Side-chain requirements for a minibinder against an actinomycete oxidoreductase

A binder at this site must pair with an exposed strand edge, whose backbone calls for hydrogen-bond partners, while also covering the aliphatic side chains and proline-containing loop beside it. Polar and charged groups border this greasy surface. The target is an oxidoreductase from Actinomycetes, and the binder is a 74-residue miniprotein. All structures and effects on binding described here are computed, not measured.

Target sequence: MAAVGPHAPATTIDATAGAVLRHAARRFATGVTVVAVHDGVDSHALTANSFVTLSLRPPLIGIAVRPDGRMRAAVDHCATFGVSVLSSVQQDYARHFAGWDRSGHPVGLVLSAVGPGRAVPLVPGCVAHFICELRTVHPVGDHDLIVAEVTSCEVSDQARSPLIFLDGVFHDDVPEP

Starting binder: MIIEGKNVKELVEKGYKAFMKLKPGEKVNVKVRKKDAMEVAFQLNKLLSKENVEIQIFEEEGERYVRLLRKPKR

The two are predicted to dock like this:
Amino acid sequence: MAAVGPHAPATTIDATAGAVLRHAARRFATGVTVVAVHDGVDSHALTANSFVTLSLRPPLIGIAVRPDGRMRAAVDHCATFGVSVLSSVQQDYARHFAGWDRSGHPVGLVLSAVGPGRAVPLVPGCVAHFICELRTVHPVGDHDLIVAEVTSCEVSDQARSPLIFLDGVFHDDVPEP
Amino acid sequence: MIIEGKNVKELVEKGYKAFMKLKPGEKVNVKVRKKDAMEVAFQLNKLLSKENVEIQIFEEEGERYVRLLRKPKR
Repeated sequence: MAAVGPHAPATTIDATAGAVLRHAARRFATGVTVVAVHDGVDSHALTANSFVTLSLRPPLIGIAVRPDGRMRAAVDHCATFGVSVLSSVQQDYARHFAGWDRSGHPVGLVLSAVGPGRAVPLVPGCVAHFICELRTVHPVGDHDLIVAEVTSCEVSDQARSPLIFLDGVFHDDVPEP
Repeated sequence: MIIEGKNVKELVEKGYKAFMKLKPGEKVNVKVRKKDAMEVAFQLNKLLSKENVEIQIFEEEGERYVRLLRKPKR
């Protein structure tokens, strides 16, 4: 390492800034969701911690996802999708749909009918879920921001603690309500 | 075929037994109360985790069901 330039030279601000941003952003604790769409043949799902409530009137949510995944591509053709807020005992779902657990067993989704011939996949036993209709997609840097209207949502009757993502790891020790 | 029962436990037991007799492409519908649908689906998803099953919650004529489909091979 050269004696000059104590941290990496800022030759490409984007590469260095991205790593610093990710590290800092992971100090902001989030819930964990599985976002899923059914294309009539298969379900496509991904784990996301970018879920945000954008508006109450009209009821809008946003999710920033990478543009190159199968779930993201399916949303272009299947505008109805489900969002499941994972419970503290559902790390297996989180890891599976993040592609983190290569030794993980398959996890099952349940299809919830939303109209004739239409259904959305949901994680059974989650803390809460949202049925969403796509409104718009905004390219934002290396992600797409999906904006959707919530047409239905439910909170589980069971006392369940949410799964938390903090410092790049899942935490399951949040006190129950 | 429609499965009925008095409570979540009975519905899950009957649904499981009926599913295990299905051939690929066949299905069974478990009639549930609205409040019980996700719990019945949850318990059946756990019991059938090694099976080639698709679980669907739907309403028909004001009644709610948990459908168990043994998926065809393709």

In the starting model, the binder's second strand runs along target residues V110 to A113, and its second helix lies over Y93, G108, V110, P124 and G125. Below, positions up to 74 belong to the binder unless stated otherwise, and higher ones to the target. Each mutant is made from, and compared with, the best design so far, called the incumbent.

1. N45→L replaces a helix residue that hydrogen-bonds to Y93 and rests against G108 and P124. With leucine in place, predicted binding is far weaker than for the starting design. The mutant has no reliable docked arrangement. Leucine is close to asparagine in size but wholly nonpolar, so it may leave the Y93 hydroxyl poorly accommodated.

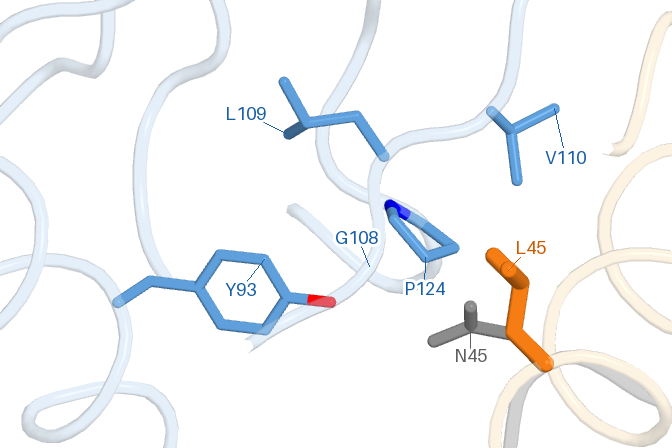
N45→L overlaid on the earlier pose near Y93, G108 and P124, with the old side chain gray, the new one orange and target residues blue. Dashes in these pictures mark polar contacts in a single prediction; a bond that most other predictions lack is treated as absent in the text.

2. E54→K reverses the charge of a strand residue lying against L111. The computed annotation is strongly affinity-reducing, and again the binder's placement is uncertain. The acidic group may matter, although a contact with leucine does not explain why.

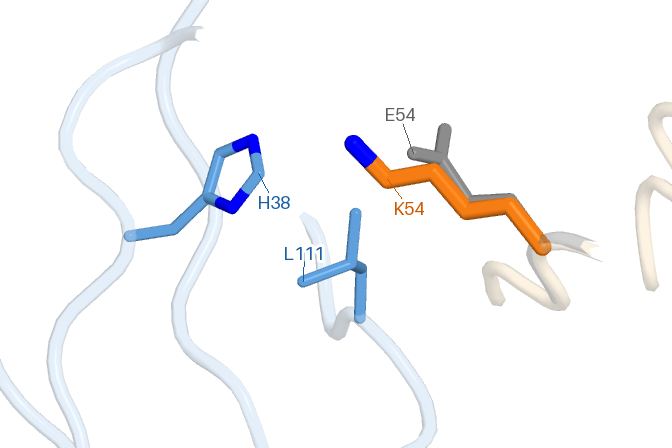
E54→K overlaid on the earlier pose, with the target's H38 and L111.

3. E39→M removes a helix carboxylate that only grazes Q158 and R160. The prediction is a probable impairment, with no dependable model of the complex. Glutamate may offer a useful attraction to R160 that neutral methionine cannot. The starting design remains the incumbent.

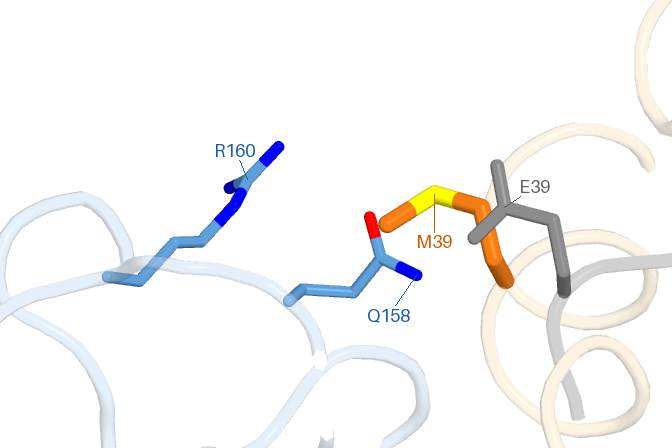
E39→M beside Q158 and R160.

4. I3→V shortens a loop residue that has no persistent contact with the target. With valine in place, modelled binding is stronger than for the incumbent, and the replacement is kept. Valine also stays clear of the target, so the contacts do not account for the gain.

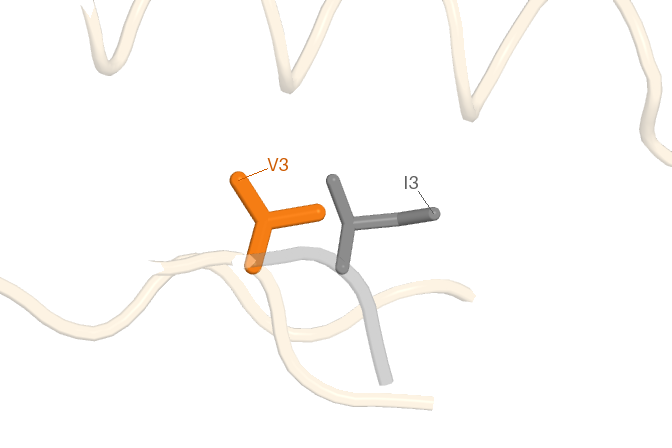
I3→V, with no target residue near enough to show.

5. F42→Y adds a hydroxyl to the helix ring that covers P124 and G125. The predicted annotation is affinity-enhancing, and this mutant becomes the incumbent. Tyrosine keeps both contacts, while Q56 draws away from L111. The ring plausibly preserves a flat face against the loop while offering a more polar rim to solvent, though no new hydrogen bond appears.

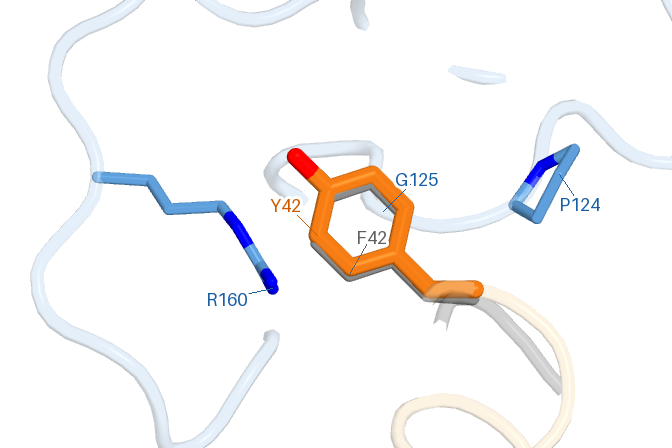
F42→Y with P124, G125 and R160.

6. Q56→M changes a strand residue that now only brushes V110 and L111. The model indicates a probable large improvement, and methionine is carried forward. It settles against L111, although A41 and I57 both lose contact with V110. A flexible, nonpolar side chain likely suits the leucine surface better than an amide, which is costly to strip of water.

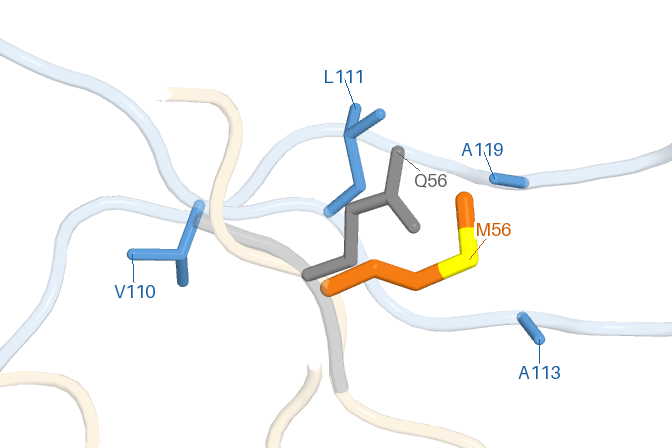
Q56→M with V110, L111, A113 and A119.

7. I57→M + R64→K alters two strands: I57 makes backbone hydrogen bonds with L111 and A113, and R64, on the third strand, forms a salt bridge with E154. With both in place, binding is predicted to be stronger, and both are retained. M57 keeps the backbone bonds and adds contact with S112, whereas K64 has no lasting partner on the target. That salt bridge thus seems dispensable, but neither replacement can be credited alone.

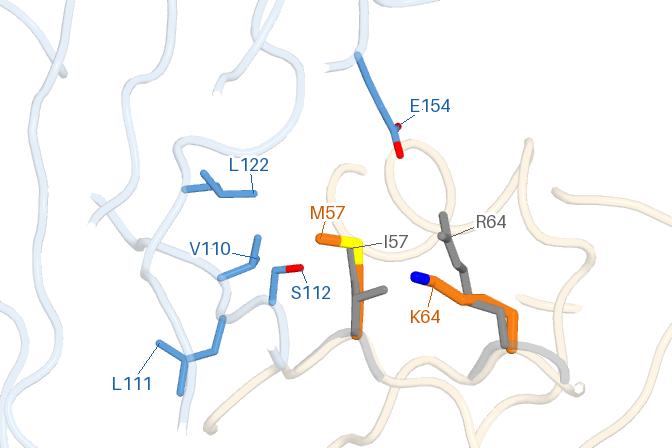
I57→M + R64→K with V110, L111, S112, L122 and E154.

8. I55→L moves the branch point of a strand residue that sits on V110 and pairs with the L111 backbone. The computed annotation is roughly affinity-neutral, so I55 stays. Leucine preserves both interactions, while A41 and M57 reach V110 and N45 reaches G108. Either aliphatic isomer appears adequate, and the extra contacts bring no evident benefit.

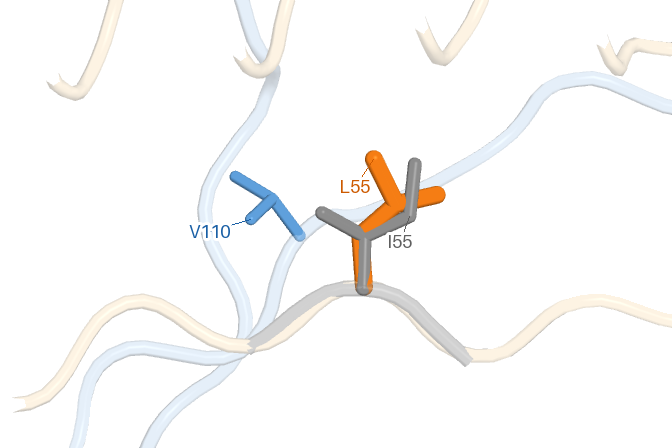
I55→L against V110.

9. N45→F + E54→Y puts aromatic rings in place of the asparagine that bonds to Y93 and touches P124, and of the glutamate on L111. The pair is modelled as a probable severe impairment. F45 meets G108 and P124 without the hydrogen bond, and Y54 loses steady contact with the target. M38 gains V110 and Y42 gains R160, but D36 approaches the like-charged D157. Either replacement could be responsible, as both positions also fared badly when changed singly earlier.

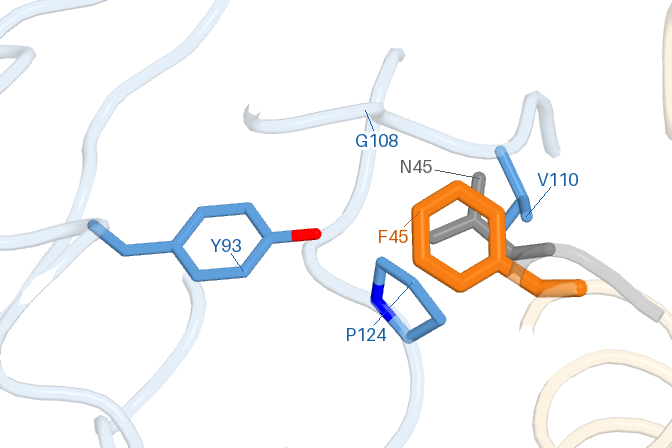
N45→F, from the double mutant, with Y93, G108, V110 and P124.

10. M56→Y substitutes a ring for the methionine resting on L111. With tyrosine in place, expected binding is weaker than for the incumbent, which keeps M56. The ring touches A113 as well as L111, so wider coverage is not enough. Taken with the glutamine result, this suggests that the position prefers a pliable, nonpolar side chain.

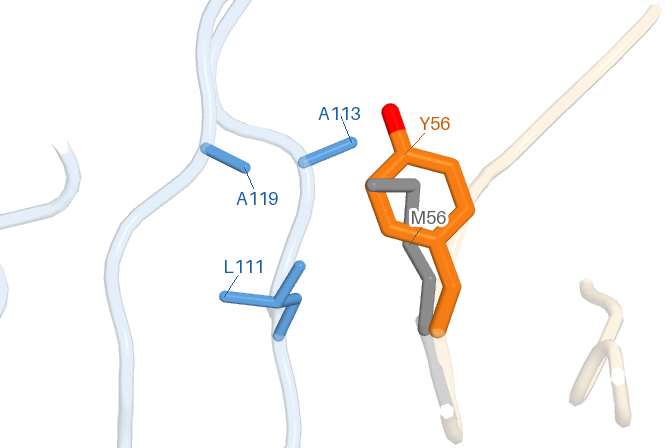
M56→Y with L111, A113 and A119.

11. M38→E introduces a charge where the helix now lies against L122 and P124. The predicted annotation is affinity-reducing. Glutamate gives up both contacts and sits near E154, probably adding repulsion to the loss of hydrophobic burial. New contacts from N45 to G108 and V110, and from M57 to V110, do not compensate.

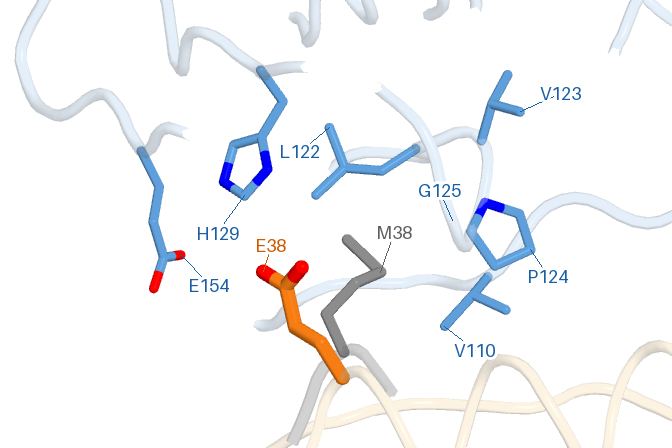
M38→E with L122, P124, H129 and E154 among the surrounding residues.

12. N45→H + F58→M changes the helix partner of Y93 and P124, together with a strand residue that scarcely reaches A113. The prediction is a probable wash, and neither is adopted. H45 hydrogen-bonds to Y93 and touches G108 and P124, while M58 remains peripheral. Elsewhere, M56 gains A113 and D36 nears D157. Histidine seems able to stand in for the amide, although opposing effects could be cancelling.

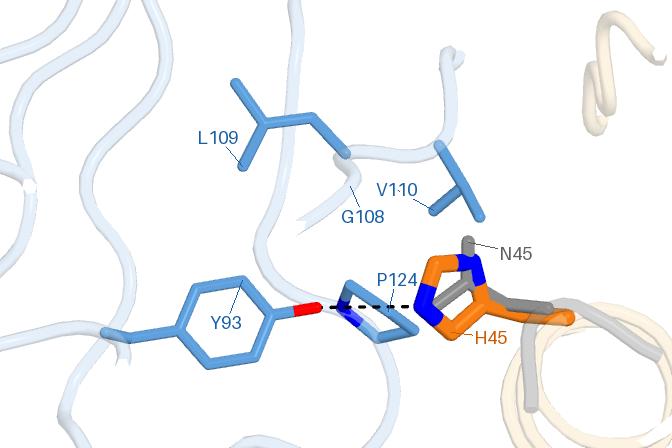
N45→H, from the double mutant, with Y93, G108, L109, V110 and P124.

13. A41→I enlarges a helix residue that sits just at the edge of V110. With isoleucine in place, computed binding is far weaker than for the incumbent. I41 does contact V110, but M38 loses L122. The branched side chain may act as a wedge, holding the helix off its preferred seat.

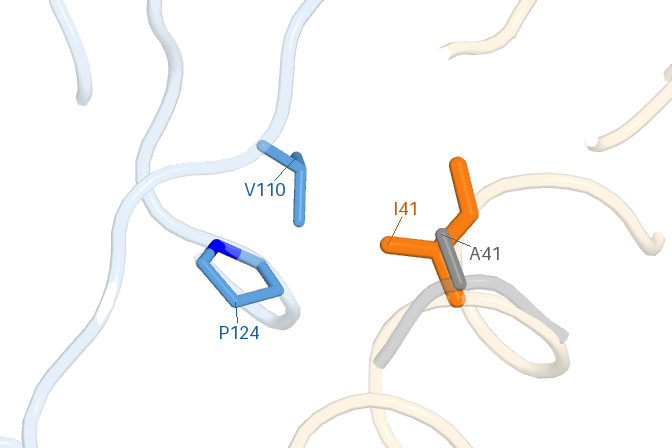
A41→I with V110 and P124.

14. M57→Y replaces the strand residue that touches S112 and pairs with L111 and A113. The modelled annotation is strongly affinity-reducing. The backbone bonds survive, but the S112 contact disappears and M38 leaves both L122 and P124, even as A41 gains V110 and N45 gains G108. The ring is probably too bulky here and shifts the neighbouring helix.

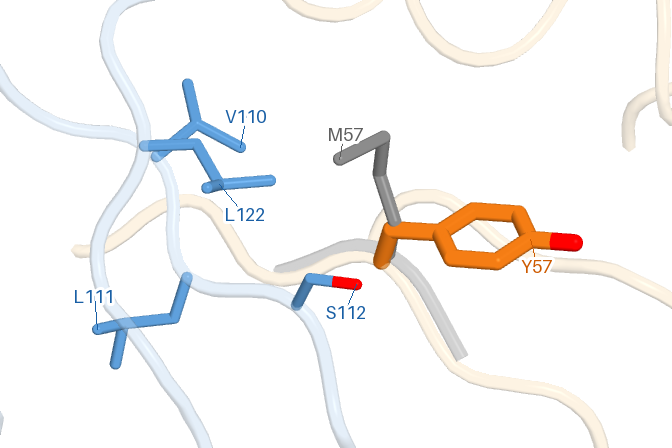
M57→Y with V110, L111, S112 and L122.

15. N45→H alone revisits the residue that bonds to Y93 and touches P124. It is predicted to be a probable wash, and asparagine stays. This time histidine contacts G108 and P124 without bonding to Y93, while M38 gains V110, Y42 gains R160 and D36 nears D157. The hydrogen bond itself therefore appears not to be essential.

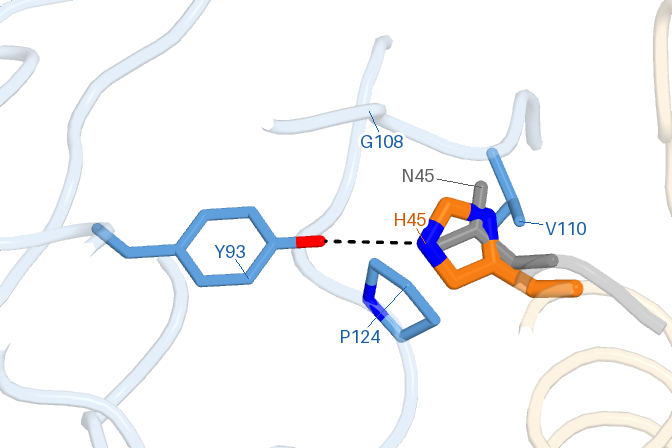
N45→H with Y93, G108, V110 and P124.

16. Y42→M + M57→I removes the ring over P124 and G125 and restores isoleucine at the strand position touching S112. With both in place, predicted binding is far weaker than for the incumbent. M42 holds only P124, and I57 keeps its backbone bonds but trades S112 for V110. M38 loses L122, and E39 loses the salt bridge it makes with R160 in the incumbent. Although A41 gains V110 and N45 bonds to the G108 backbone, the helix seems less well seated. The two replacements' contributions cannot be separated.

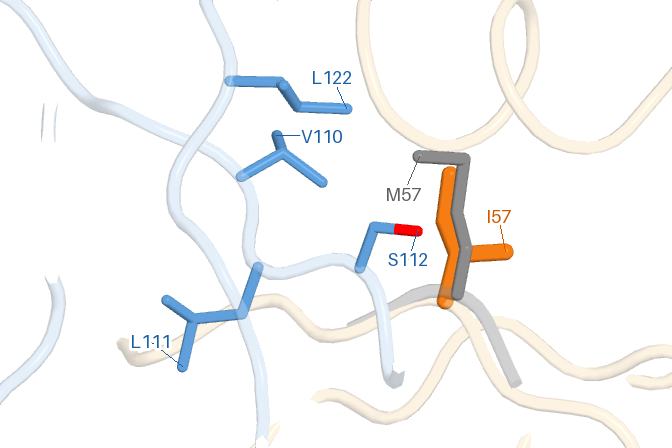
M57→I, from the double mutant, with V110, L111, S112 and L122.

17. N45→W puts a large ring system in place of the amide beside Y93 and P124. The computed annotation is roughly affinity-neutral, and the incumbent stands. Tryptophan spreads over Y93, V107, G108 and P124 with no hydrogen bond to the target, and M38 gains V110. There is evidently room for bulk. Asparagine, histidine and tryptophan all carry a side-chain N–H, unlike leucine and phenylalanine, so some polarity may be what counts, although leucine was tested in an earlier background and phenylalanine only in a pair.

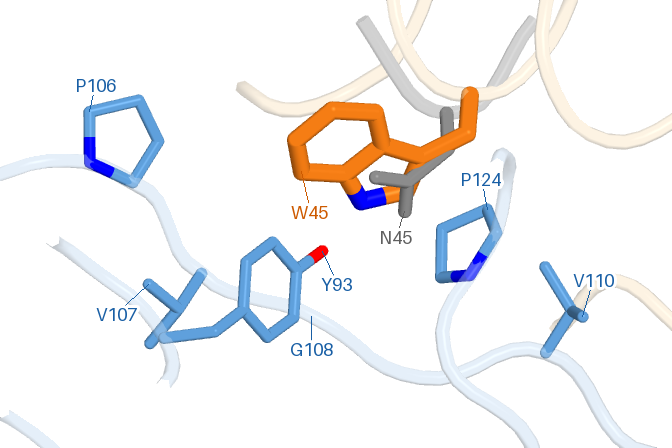
N45→W with Y93, P106, V107, G108, V110 and P124.

The best design overall is mutant 7, carrying I3→V + F42→Y + Q56→M + I57→M + R64→K. It has a confidently modelled interface and is predicted to bind far better than the starting design.

Final binder: MIVEGKNVKELVEKGYKAFMKLKPGEKVNVKVRKKDAMEVAYQLNKLLSKENVEIMMFEEEGEKYVRLLRKPKR

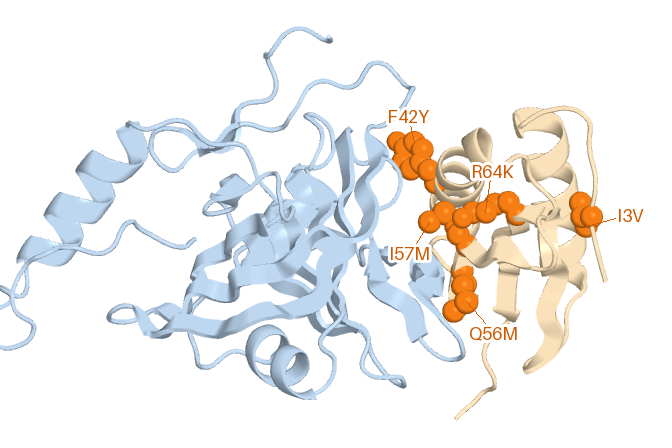
The whole final complex, with the target pale blue, the binder pale orange and side chains that differ from the start as orange spheres.

The predictions favor a binder strand that pairs with the L111 and A113 backbone through positions 55 and 57. They favor glutamate at 54, isoleucine or leucine at 55 over V110, and methionine at 56 against L111, the largest single gain. Methionine at 57, beside S112, is also favored, though its advantage over isoleucine is never isolated. On the helix, they favor methionine at 38 on L122 and P124, glutamate at 39 facing R160, a small residue at 41, tyrosine at 42 over P124 and G125, and asparagine, histidine or tryptophan at 45 beside Y93.

They disfavor an acid at 38, loss of the acid at 39 or 54, bulk at 41, tyrosine at 56 or 57, and a wholly nonpolar residue at 45. Added contact with V110 or G108 is no sign of progress in these models, particularly when it comes at the cost of M38's hold on L122.